Changing a nanobody against a Mesorhizobium acyl carrier protein

The target is an acyl carrier protein from Mesorhizobium, possibly one domain of it.

Target sequence: MVKHNRGYDFALTAPLELKRIFQTGRLGQMINRIRALFARNEALSFNIETLSDHDNLYDAGMTSFASVQIMLAIEEEFDTEFPEEMLTRRTFASLANIAEAVSKLAKQAV

Starting nanobody, numbered sequentially along the chain: QVQLVESGGGLVQVGGSLRLSCVVSGSIPDDNVMGWYRQAPGKRREMVADIDSDGNTGYAGSVKGRFTISRDNAKKTSYLQMNNVKPEDTGVYYCRLLFPGSYWGQGTQVTVSS

Computed backbone of the complex, before any changes:
């Protein structure tokens, strides 16, 4: 059983091409956008492409400075602001954790 | 309950030095990041430097080599030593406490004059 995209959206309506784009791997598409932000961050000492979505970023060498840069880049990329309660080391511990947090912010905006 | 108070801002001549301080009051977890941000008139607030509780530091490229961030964990204080200041360093400097949460100070004005 695949745990992604099918559980997020029951409205597979054909007329909304934007919904199809969001439905198909929406969390995966979000993780890929976040990976691109990591790839552009020259303060990182590691290659994000060598890590899985669940690997711990701090164990891989992400610094506090890099995590702040990633936070700011995400806020700009997704036109959002992380609420105070989400600004924790756990939130930024993996790509999956970051994507989950961003997904919650996008749903609150609806 | 958590409050941040900046001090040390003011007028400084080009090429001079200034030291900013930020004292955190209230109960905070040991695992946090202290940072300094600045905002010039008509511009967005930008990150200048940060430091975690283990002493790992980071700097914006525009200040690297000129500014130094440090912290005293026992006093819950961060310091920004500004050396060889330039006119573009003019702005309101805010300290920020991150992880957990996000808290800002009131800001302190730094004005670089020739």
């Amino acid at each position: 059983m695949v745990k992604h995209n099918r559980g997020y959206d029951f409205a597979l309506t054909a007329p909304l091409e934007l919904k199809r784009i969001f439905q198909t791997g929406r969390l995966g598409q979000m993780i890929n956008r976040i990976r691109a932000l990591f790839a552009r961050n020259e303060a990182l000492s590691f290659n994000i492409e060598t890590l899985s979505d669940h690997d711990n970023l701090y164990d891989a060498g992400m610094t506090s400075f890099a995590s702040v840069q990633i936070m700011l880049a995400i806020e700009e990329e997704f036109d959002t602001e992380f609420p105070e309660e989400m600004l924790t080391r756990r939130t930024f511990a993996s790509l999956a954790n970051i994507a989950e947090a961003v997904s919650k912010l996008a749903k609150q905006a609806v | 309950q958590v409050q941040l108070v900046e001090s040390g801002g003011g007028l400084v001549q080009v090429g001079g030095s200034l030291r900013l301080s930020c004292v955190v009051s209230g109960s905070i977890p040991d695992d946090n990041v202290m940072g300094w941000y600045r905002q010039a008139p008509g511009k967005r607030r930008e990150m200048v430097a940060d430091i975690d509780s283990d002493g790992n530091t980071g700097y914006a490229g525009s200040v690297k080599g000129r500014f130094t961030i440090s912290r005293d964990n026992a006093k819950k204080t961060s310091y920004l030593q500004m050396n060889n200041v330039k006119p573009e360093d003019t702005g309101v400097y805010y300290c920020r406490l991150l992880f957990p949460g996000s808290y800002w100070g009131q800001g302190t004005q730094v004005t670089v004059s020739s």

All structures and binding effects described here are computed, and none is measured.

The first mutant is Y59M/S102R. In the starting binder, our baseline, Y59 in CDR2 grazes target F65, and S102 in CDR3 grazes target E84 and L87. Given these changes, the model expects weaker binding. It finds no reliable pose, and the effects of the two changes cannot be separated.

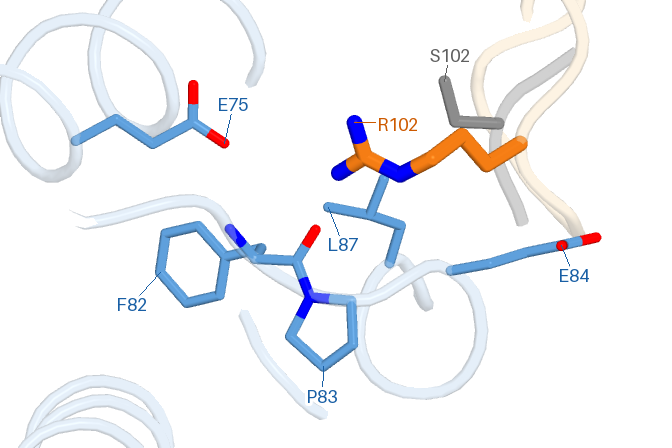
S102R laid onto the baseline pose near target E75, E84 and L87, with the old side chain gray, the new one orange and target residues blue. Here and below, any dashes link polar atoms that lie close in one sampled model; only those that persist from model to model count as bonds in the text.

D31Y changes a CDR1 aspartate that packs against target R89 and forms a salt bridge with it. Relative to the baseline, this lowers predicted affinity. The placement becomes uncertain, perhaps because a bulky, neutral ring cannot stand in for a small acid beside the arginine.

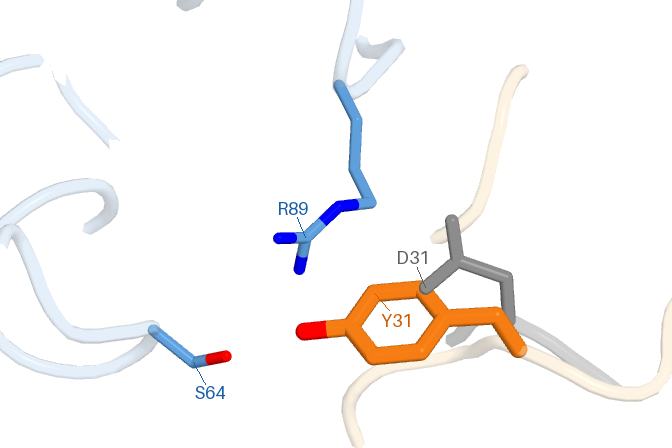
D31Y laid onto the baseline pose, with target S64 and R89.

V33H/D50V changes CDR1 V33, which rests against target S64, and CDR2 D50, which rests against target F65. Swap in this pair and the nanobody is predicted to be a weaker binder. No dependable pose emerges, and either change could be responsible.

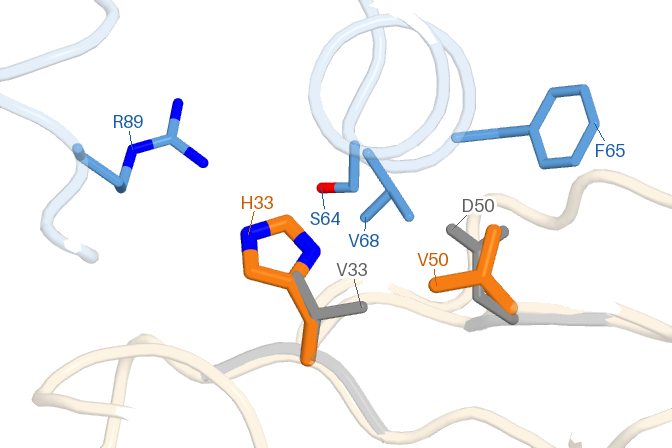
V33H/D50V laid onto the baseline pose, with target S64, F65, V68 and R89.

Next is R96K, at a CDR3 arginine in light contact with target M71 and L87. Here predicted binding worsens, and the model cannot settle on a pose. Lysine keeps the positive charge, so arginine's reach or its broad hydrogen-bonding group may be what matters.

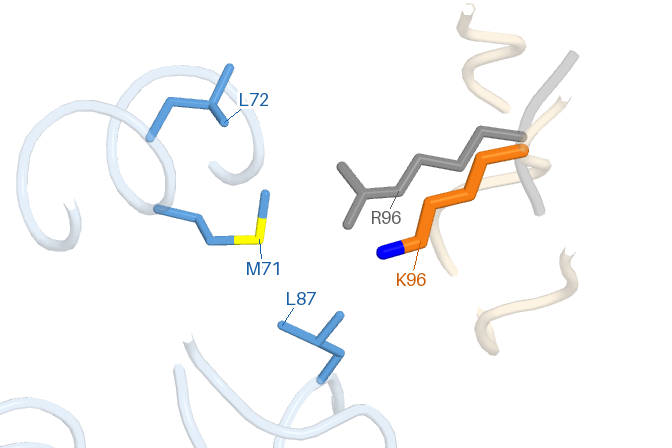
R96K with target M71, L72 and L87.

D31P returns to the aspartate paired with target R89. With proline there, the model expects diminished binding. The pose is again unresolved. Proline removes the charge and restricts the backbone, and either could unsettle CDR1.

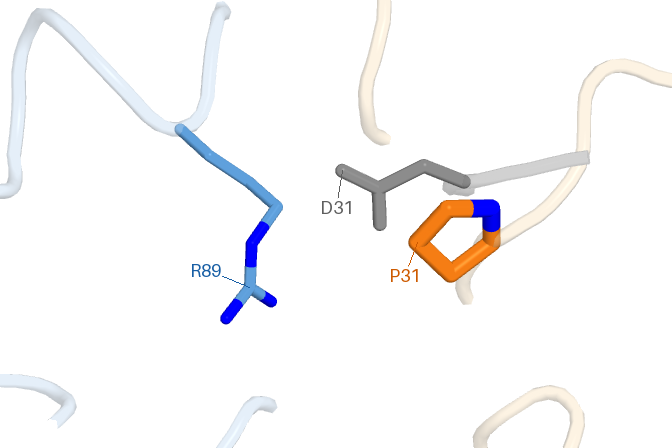
D31P with target R89.

F99T changes the CDR3 phenylalanine lying against target L87, T88 and F92. Compared with the baseline, it reduces computed affinity. There is no trustworthy pose to inspect, but a small polar side chain plausibly covers this largely nonpolar patch less well.

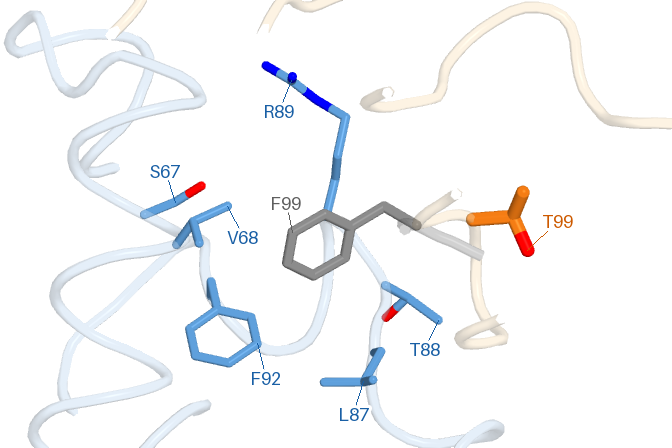
F99T laid onto the baseline pose, with target L87, T88 and F92.

D31E/Y59P lengthens the acid that pairs with target R89 and replaces the tyrosine that brushes target F65. The nanobody comes out as a weaker binder in the prediction, with no clear placement. Keeping the charge is not enough in this mutant, though the proline could account for the loss by itself.

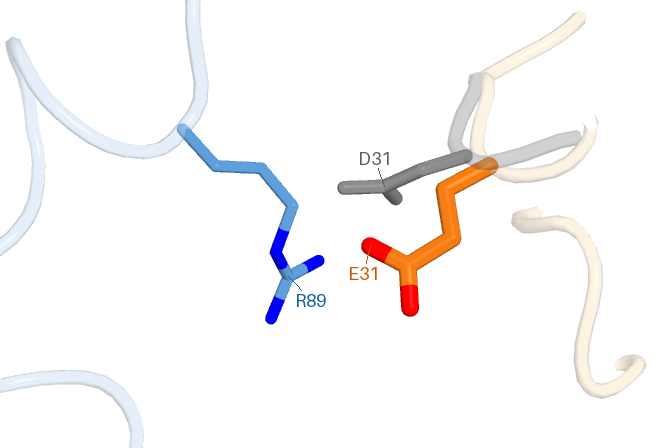
D31E laid onto the baseline pose, with target R89.

F99Y adds a hydroxyl to the ring that contacts target L87, T88 and F92. Predicted binding worsens, and the pose is uncertain. Since threonine also fares poorly, the starting arrangement may prefer a wholly nonpolar side chain here.

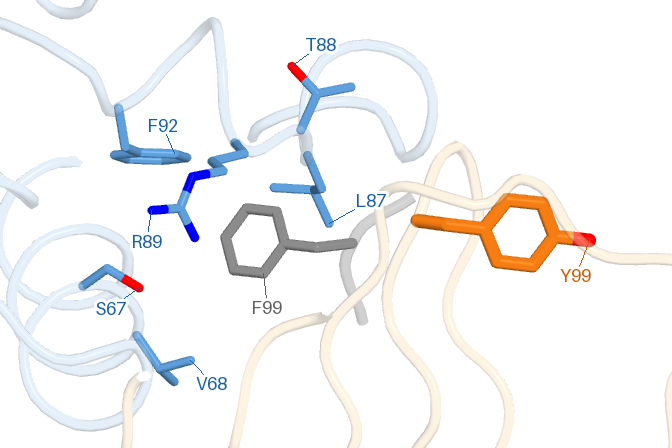
F99Y with target L87, T88, R89 and F92.

S102Y changes only the serine at the edge of target E84 and L87. Given this change, the model expects poorer binding and offers no firm pose. Both mutants with a large residue at 102 lose ground, which may mean that space there is limited.

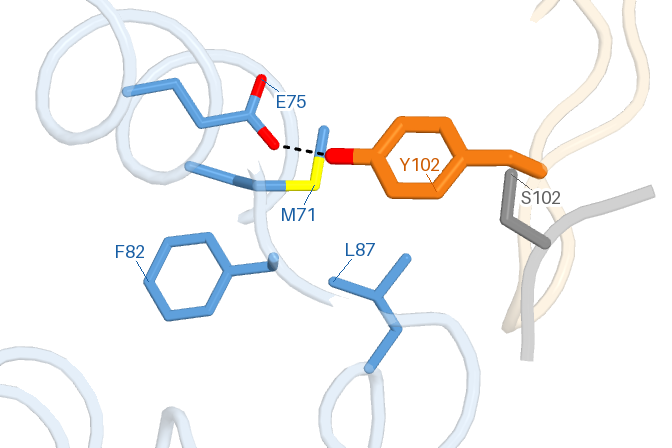
S102Y with target M71, E75, F82 and L87.

L98F changes a CDR3 leucine that packs against target L87. Against the baseline, it raises predicted affinity. The pose shifts, and F98 touches target S67 and V68 as well as L87. Binder V33 gains target F65 and V68, while binder D31 trades its R89 salt bridge for a hydrogen bond to target S64. Binder M47 and D50 lose their packing on F65. The larger ring probably helps seat the nanobody against the target's helical surface. L98F joins the baseline.

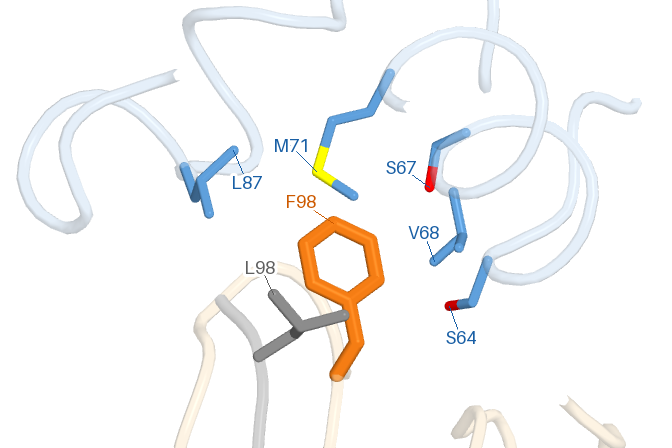
L98F with target S67, V68, M71 and L87.

S53T changes a CDR2 serine with no consistent target contact. Swap it in and the nanobody is predicted to bind more strongly. T53 makes no lasting contact either. Elsewhere, binder F98 gains target M71, binder P100 gains target F92, and binder D31 exchanges a hydrogen bond to target S64 for packing. The contacts at 53 do not explain the gain, which may be indirect. S53T is kept.

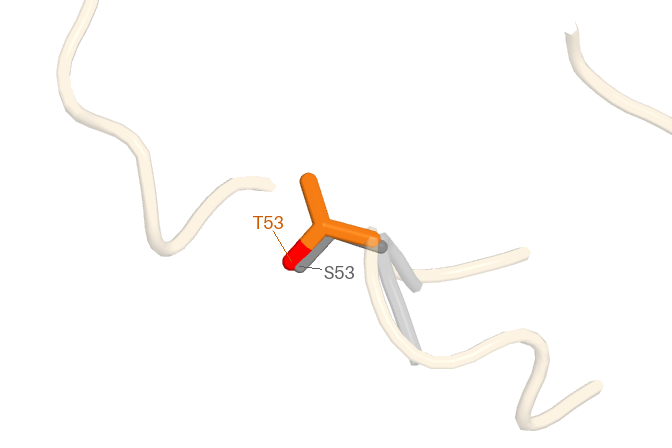
S53T, with no target residue near enough to be drawn.

Next is D50Y, at a CDR2 aspartate that now hydrogen bonds to target Q69. Predicted binding improves. Y50 lies across target F65, V68, Q69 and L72, and binder F99 picks up target S67 and V68. Binder D31 gains a side-chain hydrogen bond to target S64 but loses its other contacts there. A broad aromatic ring likely suits this mostly hydrophobic helix face better than a short acid does. D50Y is carried forward.

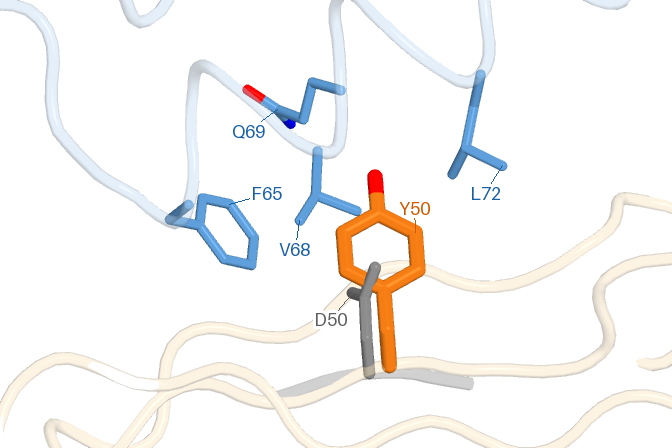
D50Y with target F65, V68, Q69 and L72.

G58L/G101A replaces two binder glycines. G58 in CDR2 only skims target F65, and G101 in CDR3 forms a backbone-to-backbone hydrogen bond with target L87. Given both changes, the model expects improved binding. L58 packs against F65, while A101 keeps only a faint contact with L87. Binder Y50 gives up F65 and Q69, and binder D31 returns to packing and backbone-mediated hydrogen bonds with target S64. Leucine covering the F65 ring is a plausible benefit, but neither change is tested alone. Both enter the baseline.

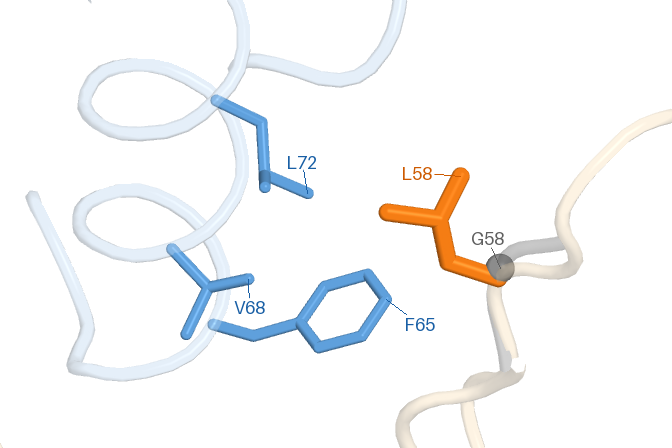
G58L with target F65, V68 and L72.

F98L restores leucine where the binder's phenylalanine now contacts target S67, V68, M71 and L87. This leaves predicted affinity at about the baseline level. L98 holds V68, M71 and L87 but not S67. Binder D31 regains the salt bridge to target R89 and a side-chain hydrogen bond to target S64, and binder Y50 reaches target M71. Meanwhile binder R96 loses M71, and binder P100 loses target T88 and F92. These trades may cancel, suggesting that either hydrophobic residue serves once the other changes are present. The baseline keeps F98.

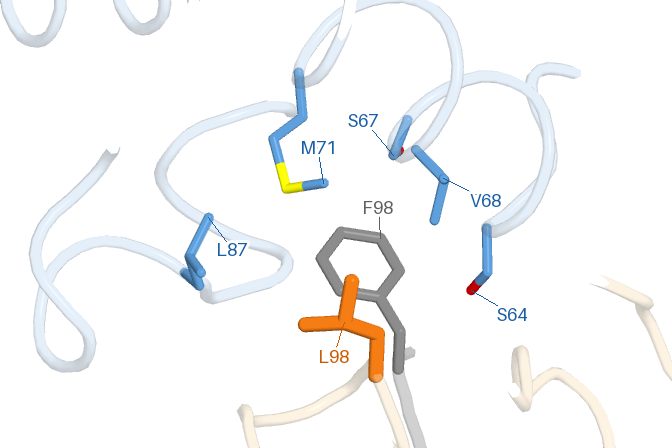
F98L with target S67, V68, M71 and L87.

P100F changes the CDR3 proline nestled against target T88, R89 and F92. With this swap, the nanobody is predicted to be a much weaker binder. F100 retains only R89. Binder R44 loses its salt bridge to target D79, and binder R96 and S102 lose their packing on target M71 and L87, respectively. Such widespread losses suggest that proline's compact, rigid ring helps position the loop.

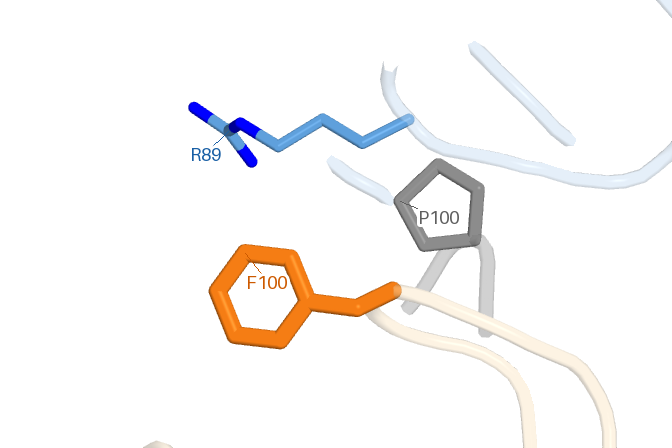
P100F with target R89, the baseline binder laid onto the new pose.

P100G removes the same ring from its place against target T88, R89 and F92. Predicted binding worsens sharply. G100 forms a backbone-to-backbone hydrogen bond with T88 but has none of the former packing. With both a large residue and a minimal one faring badly, proline probably supplies a particular fit along with backbone restraint.

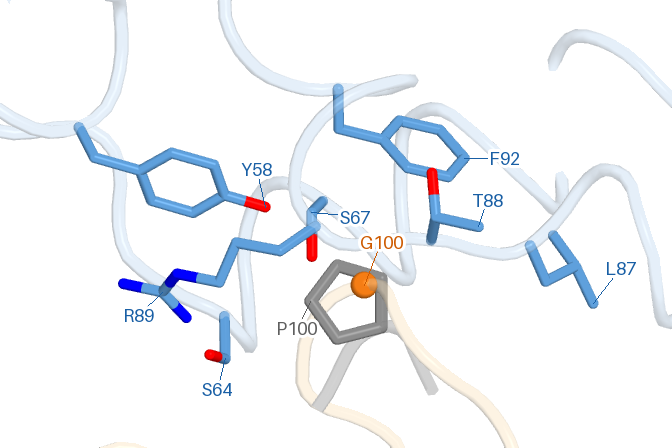
P100G with target T88, R89 and F92.

The best design overall is D50Y/S53T/G58L/L98F/G101A. It is predicted to bind far better than the starting nanobody, and the model is confident in its interface.

Final sequence: QVQLVESGGGLVQVGGSLRLSCVVSGSIPDDNVMGWYRQAPGKRREMVAYIDTDGNTLYAGSVKGRFTISRDNAKKTSYLQMNNVKPEDTGVYYCRLFFPASYWGQGTQVTVSS

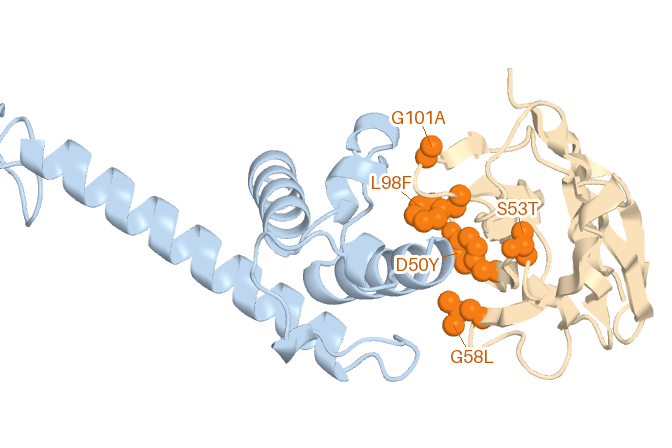
The final complex, with the target pale blue, the binder pale orange and side chains that differ from the start as orange spheres.

For this target, the predictions favor hydrophobic coverage of the helix bearing F65, V68, M71 and L72. On the binder, that means an aromatic Y50 against target V68 and L72, and phenylalanine or leucine at 98 against target V68, M71 and L87. Binder V33 and L58 cover target F65 with help from D52 and N56, and binder M47 meets target L72. Proline is strongly favored at binder position 100, facing target T88, R89 and F92. T53 is favored without a direct contact, and the separate values of L58 and A101 remain unknown.

Polar contacts complete the modelled interface. Binder D31 hydrogen bonds with target S64, binder R44 pairs with target D79, and target E84 takes a salt bridge from binder R96 and hydrogen bonds from binder S102 and W104. The initial salt bridge to target R89 appears dispensable.

Above all, the predictions disfavor phenylalanine or glycine at binder position 100. They also argue against tyrosine or proline at 31, lysine at 96, threonine or tyrosine at 99, and bulk at 102, although those changes are tested only in the starting design, before the pose shifts.